# A helical minibinder meets a nuclear transport factor 2 family protein

Let's begin with an arginine. It sits on a helix near the start of our target, a nuclear transport factor 2 family protein, and offers a binder both a charged tip to pair with and a long stem to lean against.

Here is the target: MNSPGDVRPARSARLTAVGVDHVRLSYHYLDAGDVEGYGSLLDENIEVAQPGSVHGNGRAEVLRSHGSPDRTPVRHRIHKIVADGDSVVALGRLVRGPGTRVELDFVDHFTISPEGMLLSCRRYFHTDPR

And here is the starting minibinder, 76 residues long: MTREEAREEMIAIFEEQREAVLRRLRELGYGPEDPDNPEERRKRLRQFRRRMRDLLKMRFGDDFDEFKGLFAPYFN

The predicted pose of the binder on its target:
């Protein structure tokens, strides 16, 4: 006899909360150019993808793709985060330097490892089809 | 949420995250009993401590200094 109404224990909810914290930290680290901090959030087997390129499998490859920093720092302005289980979705805008227009609206879908690390990130861009 | 409840939750997060880091270090051969690369173990623990400090600042803001002493044992 199993319990069909088994609500995940406080541990599960806590893991989701840690995942959200780590997602927010990842944007802080990226915006600050803190490659070591960003790398510390990545699961060893992280997969990162976005339109137009494959950004890598594994922490080392992902970090290598974050090479020389842009002269004008890219910043993430996060509007909202929604999370459920091991999925975290962040809605935001990429903003380049003072006086520049907002570059792109984006949505990032993260999955969180059992240890609370970033296991995957897929970025979707909002673009005007015309 | 009360101040004490927020403290208890953060302690629980630190404990769970610390155990996850230690378990991962052991899986990679960087455990305390037989470390293959003690510099890599030190690096990963430093990264963990810094990450937790930043998480405290993000959650507690101006109250960070008040809480950091409470969490000092987790920064070893």
């Amino acid at each position: 006899m199993n319990s069909p109404g088994d609500v995940r224990p406080a541990r599960s909810a806590r893991l989701t909360a840690v995942g959200v914290d780590h997602v927010r930290l990842s944007y802080h680290y990226l915006d600050a150019g803190d490659v070591e901090g960003y790398g510390s959030l990545l699961d060893e087997n992280i997969e990162v993808a976005q339109p137009g390129s494959v950004h890598g499998n594994g922490r080392a490859e992902v970090l290598r793709s974050h090479g020389s920093p842009d002269r004008t720092p890219v910043r993430h302005r996060i509007h909202k985060i929604v999370a459920d289980g091991d999925s975290v979705v962040a809605l935001g805008r990429l903003v380049r330097g003072p006086g520049t227009r907002v570059e792109l609206d984006f949505v990032d879908h993260f999955t969180i490892s059992p240890e609370g690390m970033l296991l995957s990130c897929r970025r979707y861009f909002h673009t005007d089809p015309r | 949420m009360t101040r004490e409840e927020a403290r208890e939750e953060m302690i629980a997060i630190f404990e769970e995250q610390r155990e996850a880091v230690l378990r991962r270090l052991r899986e990679l051969g960087y455990g305390p009993e037989d470390p293959d690369n003690p510099e890599e173990r030190r690096k990963r623990l430093r990264q963990f401590r810094r990450r937790m400090r930043d998480l405290l600042k993000m959650r507690f803001g101006d109250d960070f200094d008040e809480f950091k002493g409470l969490f000092a044992p987790y920064f070893n």

Every structure and every shift in binding we discuss comes from computation, with nothing measured at the bench.

Our arginine is target R14. Helix 1 of the binder meets it with A12, I13 and E16, then continues past target V18 and E115. Helix 2 covers target D21, L25 and Y29 and reaches D34, E36 and S40. Each variant is made from the best design so far and compared with it.

## Helix 2 and the surface around target Y29

We start with binder changes D54V and R59L, and predicted affinity falls sharply. D54 normally hydrogen-bonds to target Y29 and rests against it, while binder R59 forms a salt bridge with target D21. Valine and leucine can make neither polar interaction, which may be why the model finds no convincing placement for the binder.

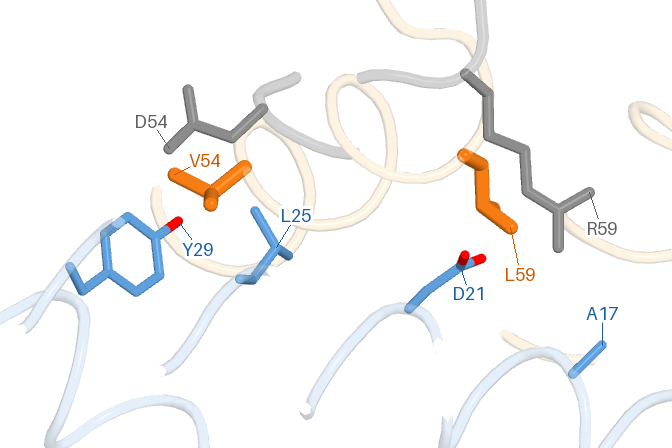
D54V and R59L are overlaid on the earlier pose near target D21, L25 and Y29, with old side chains gray, new ones orange and target residues blue. Throughout, dashed lines are the polar contacts of just the one model drawn; the discussion ignores those that don't recur across predictions.

With R46K and L55E, the binder is much less likely to bind, by the model. R46 only grazes target E36, whereas L55 lies against target D21. There is no reliable new pose to inspect, but a glutamate beside that aspartate would plausibly be repelled.

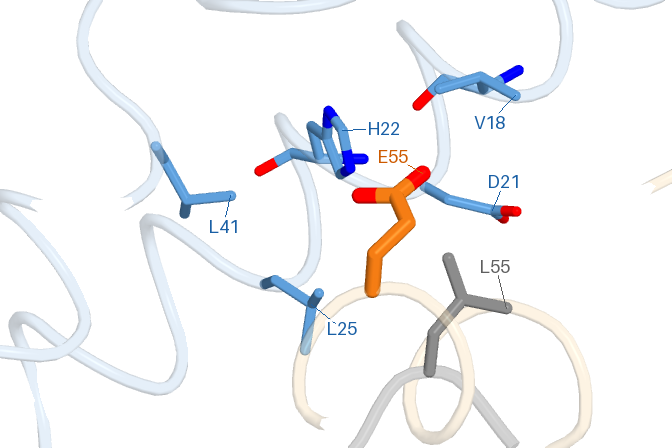
L55E is overlaid on the earlier pose among target D21, H22 and L25.

Now take L28F on helix 1 with R44A and Q47I on helix 2. The predicted effect is strongly negative. Originally, L28 just brushes target E44, R44 sits near the like-charged target R59, and Q47 touches target S40 and hydrogen-bonds to target E36. Losing that bond may outweigh any relief from repulsion, but the pose becomes too uncertain to tell.

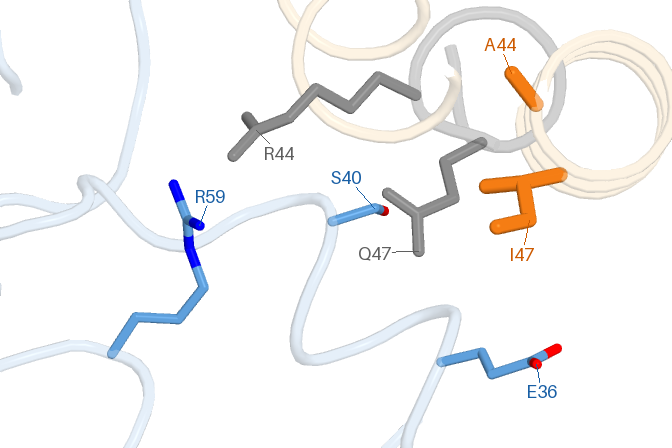
Q47I and R44A are shown with target E36, S40 and R59.

Together, R46F and D54F are predicted to impair binding severely. The binder no longer settles into a clear position. R46 has little contact to lose, so suspicion falls on position 54, where a bulky ring replaces the hydrogen-bond partner of target Y29.

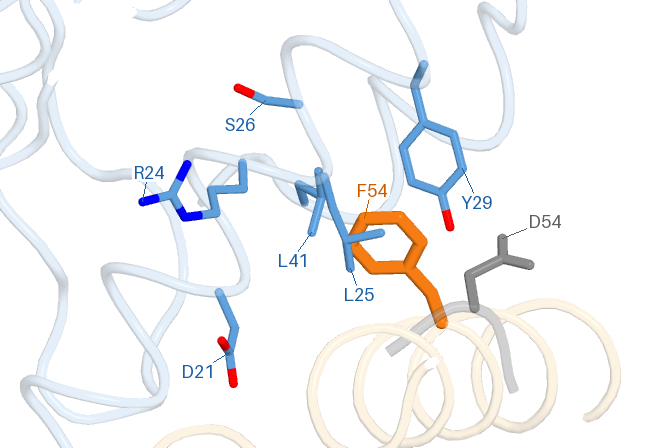
D54F is placed on the earlier pose near target R24, L25 and Y29.

The variant carrying R51I, D54L and L55N is expected to be a far weaker binder. It alters the side chains that lie against target L41, Y29 and D21, respectively, and yields no trustworthy pose. Charged positions turn greasy and a greasy one turns polar, so the helix probably stops matching the surface opposite.

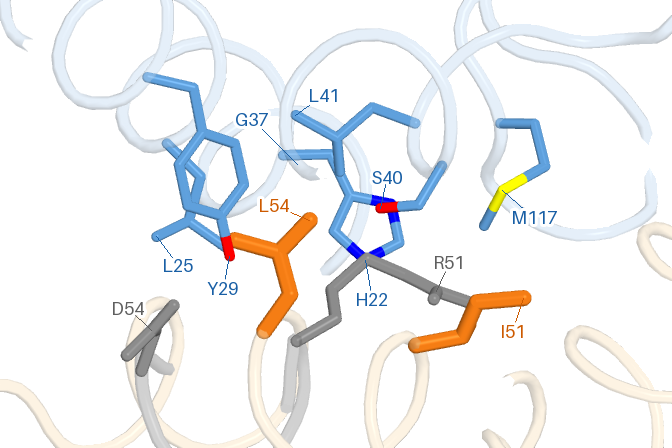
R51I and D54L are placed on the earlier pose beside target H22, Y29, S40 and L41.

## Helix 1 and target R14

Still working from the starting design, we try E16D and Q17Y, and predicted affinity falls. The shorter D16 keeps the salt bridge to target R14. Y17 touches and hydrogen-bonds to target H22, giving up glutamine's contact with target V18 and its bond to the backbone of target E115. Meanwhile, binder A12 and I13 come away from R14, and I13 from V18. The new bond seems a poor trade for that lost packing.

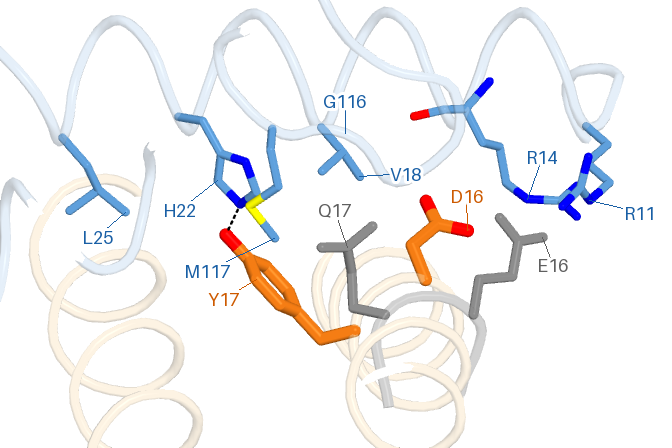
Q17Y and E16D appear with target R14, V18 and H22.

Pairing A12S with Q17K has a large negative predicted effect. Before the changes, A12 leans on target R14 and Q17 bonds to the target backbone; afterward, the model cannot place the binder with confidence. Both variants that replace Q17 fare worse, suggesting that its neutral amide suits this spot, though neither tests it alone.

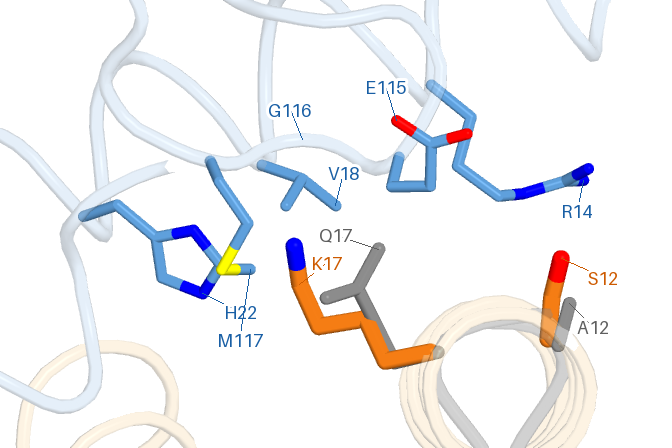
Q17K and A12S are superimposed on the earlier pose near target R14, V18 and E115.

Next come A12D and E15Q, which are predicted to improve binding. D12 keeps alanine's contact with target R14 and adds salt bridges to target R8 and R14, and binder E9 now touches R14 too. Position 15 has no lasting contact in either form. An acid facing arginines is an appealing explanation, although the changes arrive together. We carry both forward.

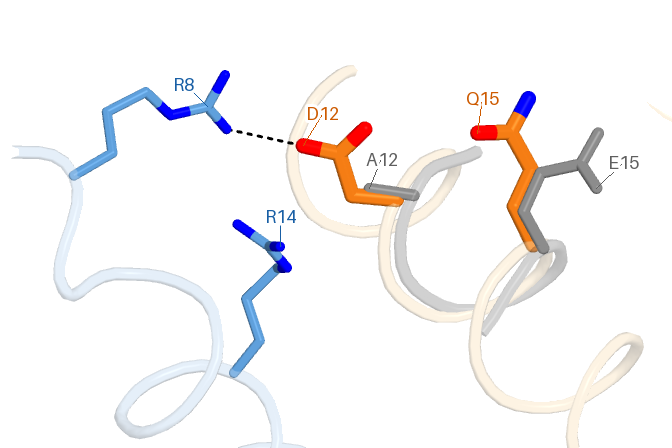
A12D and E15Q are shown with target R8 and R14.

## The acidic stretch from target D34 to E44

When we add R18L and Q47E, predicted affinity rises. Binder position 18 makes no steady contact before or after. E47 loses glutamine's hydrogen bond to target E36 and sits close to that like charge, but it still touches target E36 and S40 and gains a salt bridge to target R59.

Elsewhere, binder E9 turns its contact with target R14 into a salt bridge, binder R44 pairs with target E44, and binder R51 shifts from target L41 to S40. The added charge pairs may outweigh the repulsion. Both changes stay.

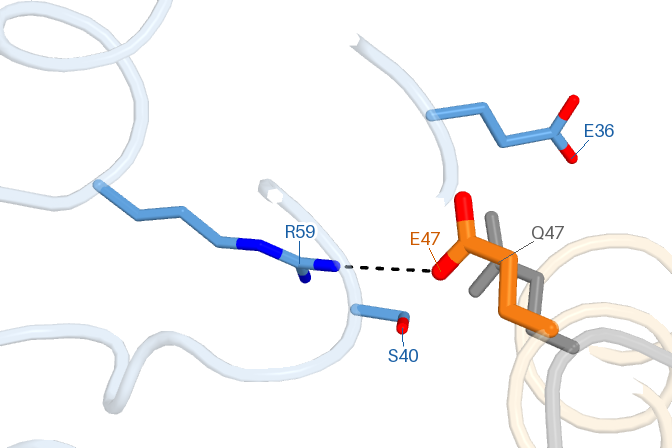
Q47E is shown beside target E36, S40 and R59.

Binder changes R50Y and R59N make the design far less likely to bind, by the model. These arginines form salt bridges with target D34 and D21, respectively, and their neutral replacements leave no dependable pose. Those bridges may pin down the two ends of helix 2's contact surface.

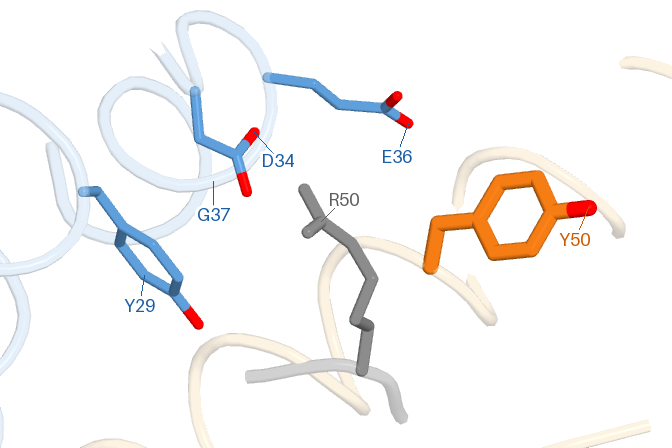
R50Y is superimposed on the earlier pose near target Y29, D34 and E36.

For V21H, R24K and R49A, the predicted effect is positive. Binder positions 21 and 49 have no persistent target contact, old or new. Binder R24, by now only skimming target E44, becomes a lysine that skims target D43 and E115. Farther off, binder R51 gains packing against target H22 and L41, while I13 leaves target V18 and E47 leaves target S40. These contacts don't clearly explain the gain. All three changes join the best design so far.

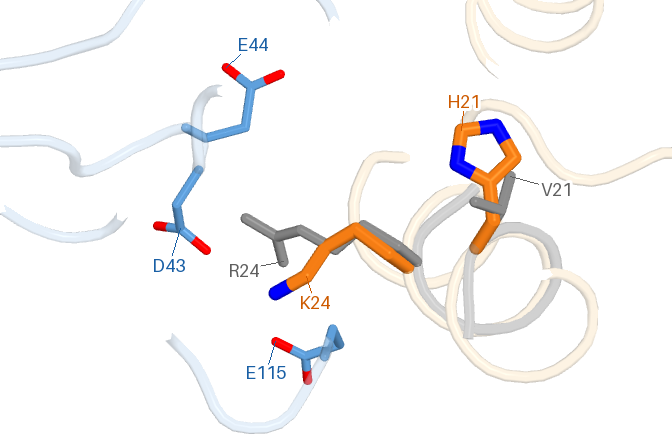
R24K and V21H appear with target D43, E44 and E115.

## Across both binder helices

Combining A20T, M52R and D54L sends predicted affinity steeply down. The small A20 fits against target E115, M52 lightly touches target H22, and D54 bonds to target Y29. Without a credible new pose, we can't separate crowding or added charge from the loss of that bond.

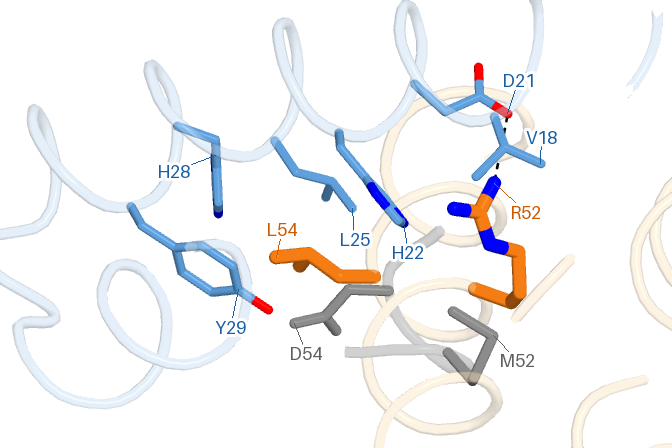
M52R and D54L are shown near target D21, H22, L25 and Y29.

With E16H, A20Q and R59M, we get what is expected to be a much weaker binder. The changes remove the charges that pair with target R14 and D21, and put a longer side chain where alanine meets target E115. Any of these could contribute, and the model leaves the placement unresolved.

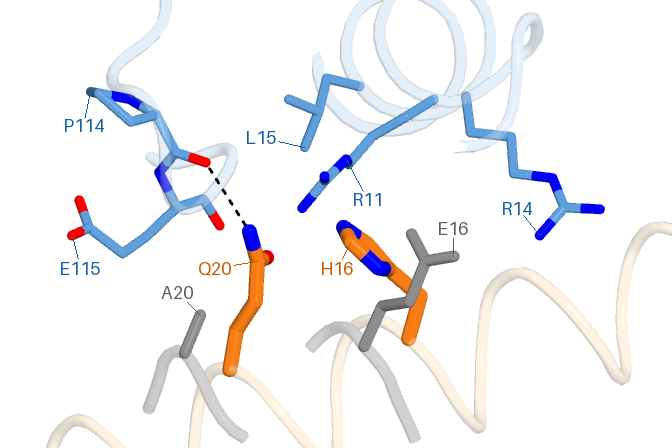
E16H and A20Q are shown near target R14, L15 and E115.

Now consider E47Q with R50K, where predicted affinity holds about level. Q47 still touches target E36 and trades the salt bridge to target R59 for a hydrogen bond. K50 preserves the bridge to target D34. Perhaps glutamine gives up some attraction and some repulsion in similar measure. Neither change is kept.

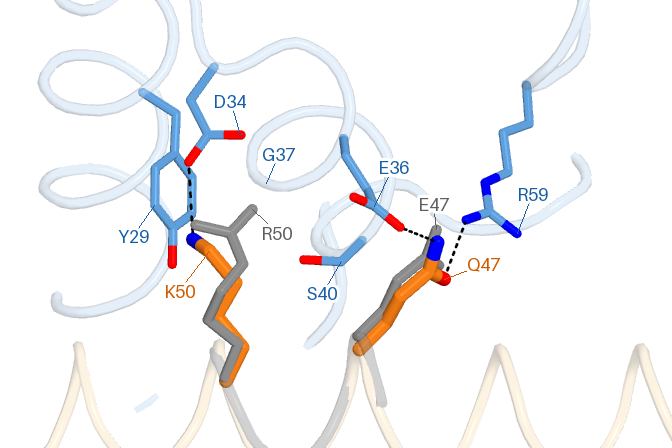
E47Q and R50K appear with target D34, E36 and R59.

The combination of E47L, R51T and R59Y is predicted to impair binding greatly. In the best design so far, R51 nestles among target H22, S40, L41 and M117, hydrogen-bonding to H22 and the backbone of S40. Threonine is probably too short to do that. The charges that pair with target R59 and D21 go as well, and no firm pose emerges, so the blame may be shared.

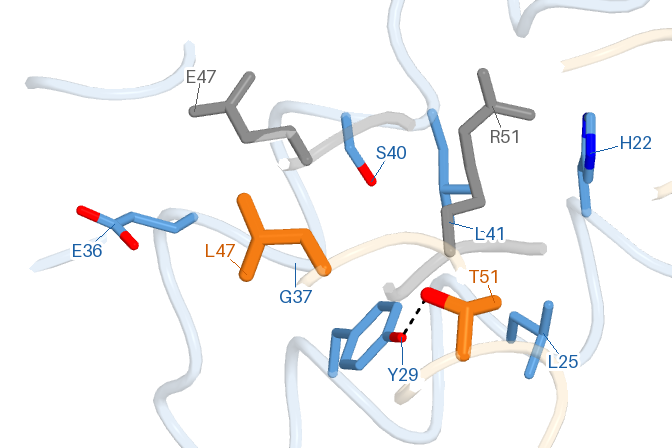
R51T and E47L are shown among target H22, E36, S40 and L41.

With A49I and R50K, the predicted effect is strongly negative. K50 retains the salt bridge to target D34, and position 49 still has no steady contact. Yet binder D12 loses its bridge to target R14, I13 loses its packing there, and binder D54 comes near the like charge of target D34. Since R50K is tolerated alongside E47Q, A49I is the likelier cause, though its contacts don't show how.

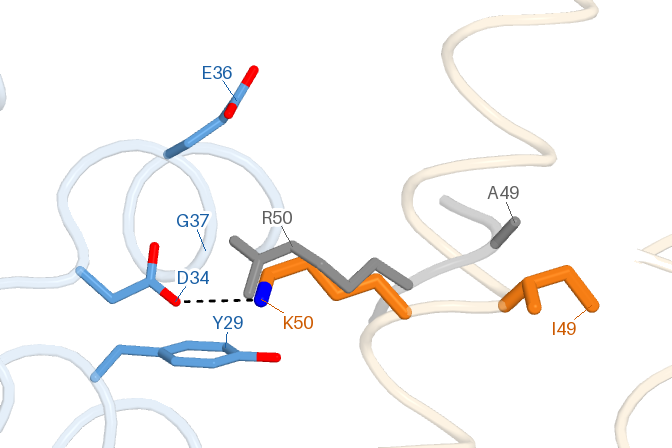
R50K and A49I appear near target Y29, D34 and E36.

Putting D12A with R50K leaves the design about as likely to bind, by the model. A12 rests on target R14 without the salt bridge. K50 keeps its bridge to target D34 and adds packing against target Y29, E36 and G37, while binder I13 and D54 pick up target V18 and L25, respectively. Either this packing compensates, or D12's charge matters less than it first seemed. The best design so far stays as it is.

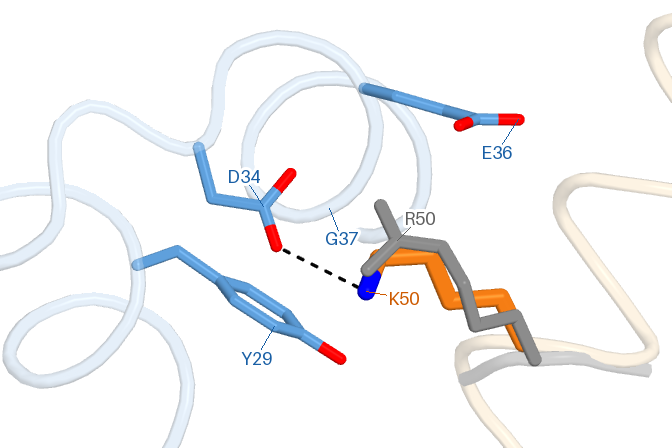
R50K is shown with target Y29, D34, E36 and G37.

## The whole interface

The overall best design carries A12D, E15Q, R18L, V21H, R24K, Q47E and R49A. It has a confidently modelled interface and is expected to be a far stronger binder than the starting design.

Here is its sequence: MTREEAREEMIDIFQEQLEAHLRKLRELGYGPEDPDNPEERRKRLREFARRMRDLLKMRFGDDFDEFKGLFAPYFN

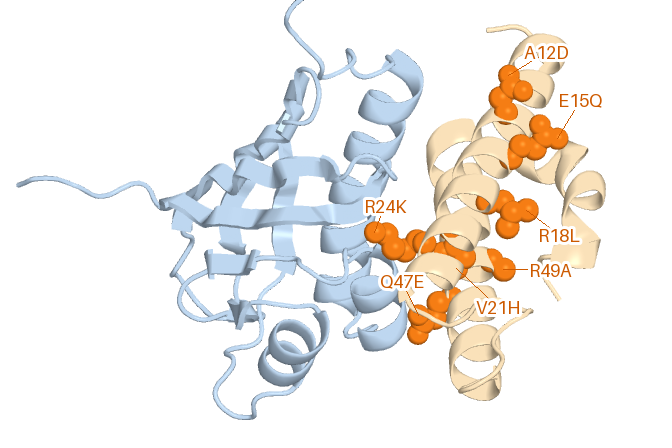
The final complex has the target in pale blue, the binder in pale orange, and side chains that differ from the start as orange spheres.

So what does this target want? On binder helix 1, the predictions favor acids around target R14, at positions 9, 12 and 16, with I13 packed alongside. Alanine at 12 is tolerated, at least together with K50. They also favor keeping glutamine at 17 to bond with the backbone of target E115, and a small residue at 20.

On helix 2, they favor positive charges at binder positions 50 and 59, facing target D34 and D21. Between those, the preferred design has a long arginine at 51 reaching target H22 and S40, an aspartate at 54 for target Y29, and nonpolar packing from L55 and M58. Position 47 appears to accept glutamate or glutamine as a partner for target R59.

The predictions disfavor an acid at binder position 55, and swapping the polar contacts of helix 2 for hydrophobic side chains. Every variant that replaces binder D54 or R59 does far worse, although always in company with other changes. And watch positions such as 49, because a residue with no steady target contact may still influence predicted binding.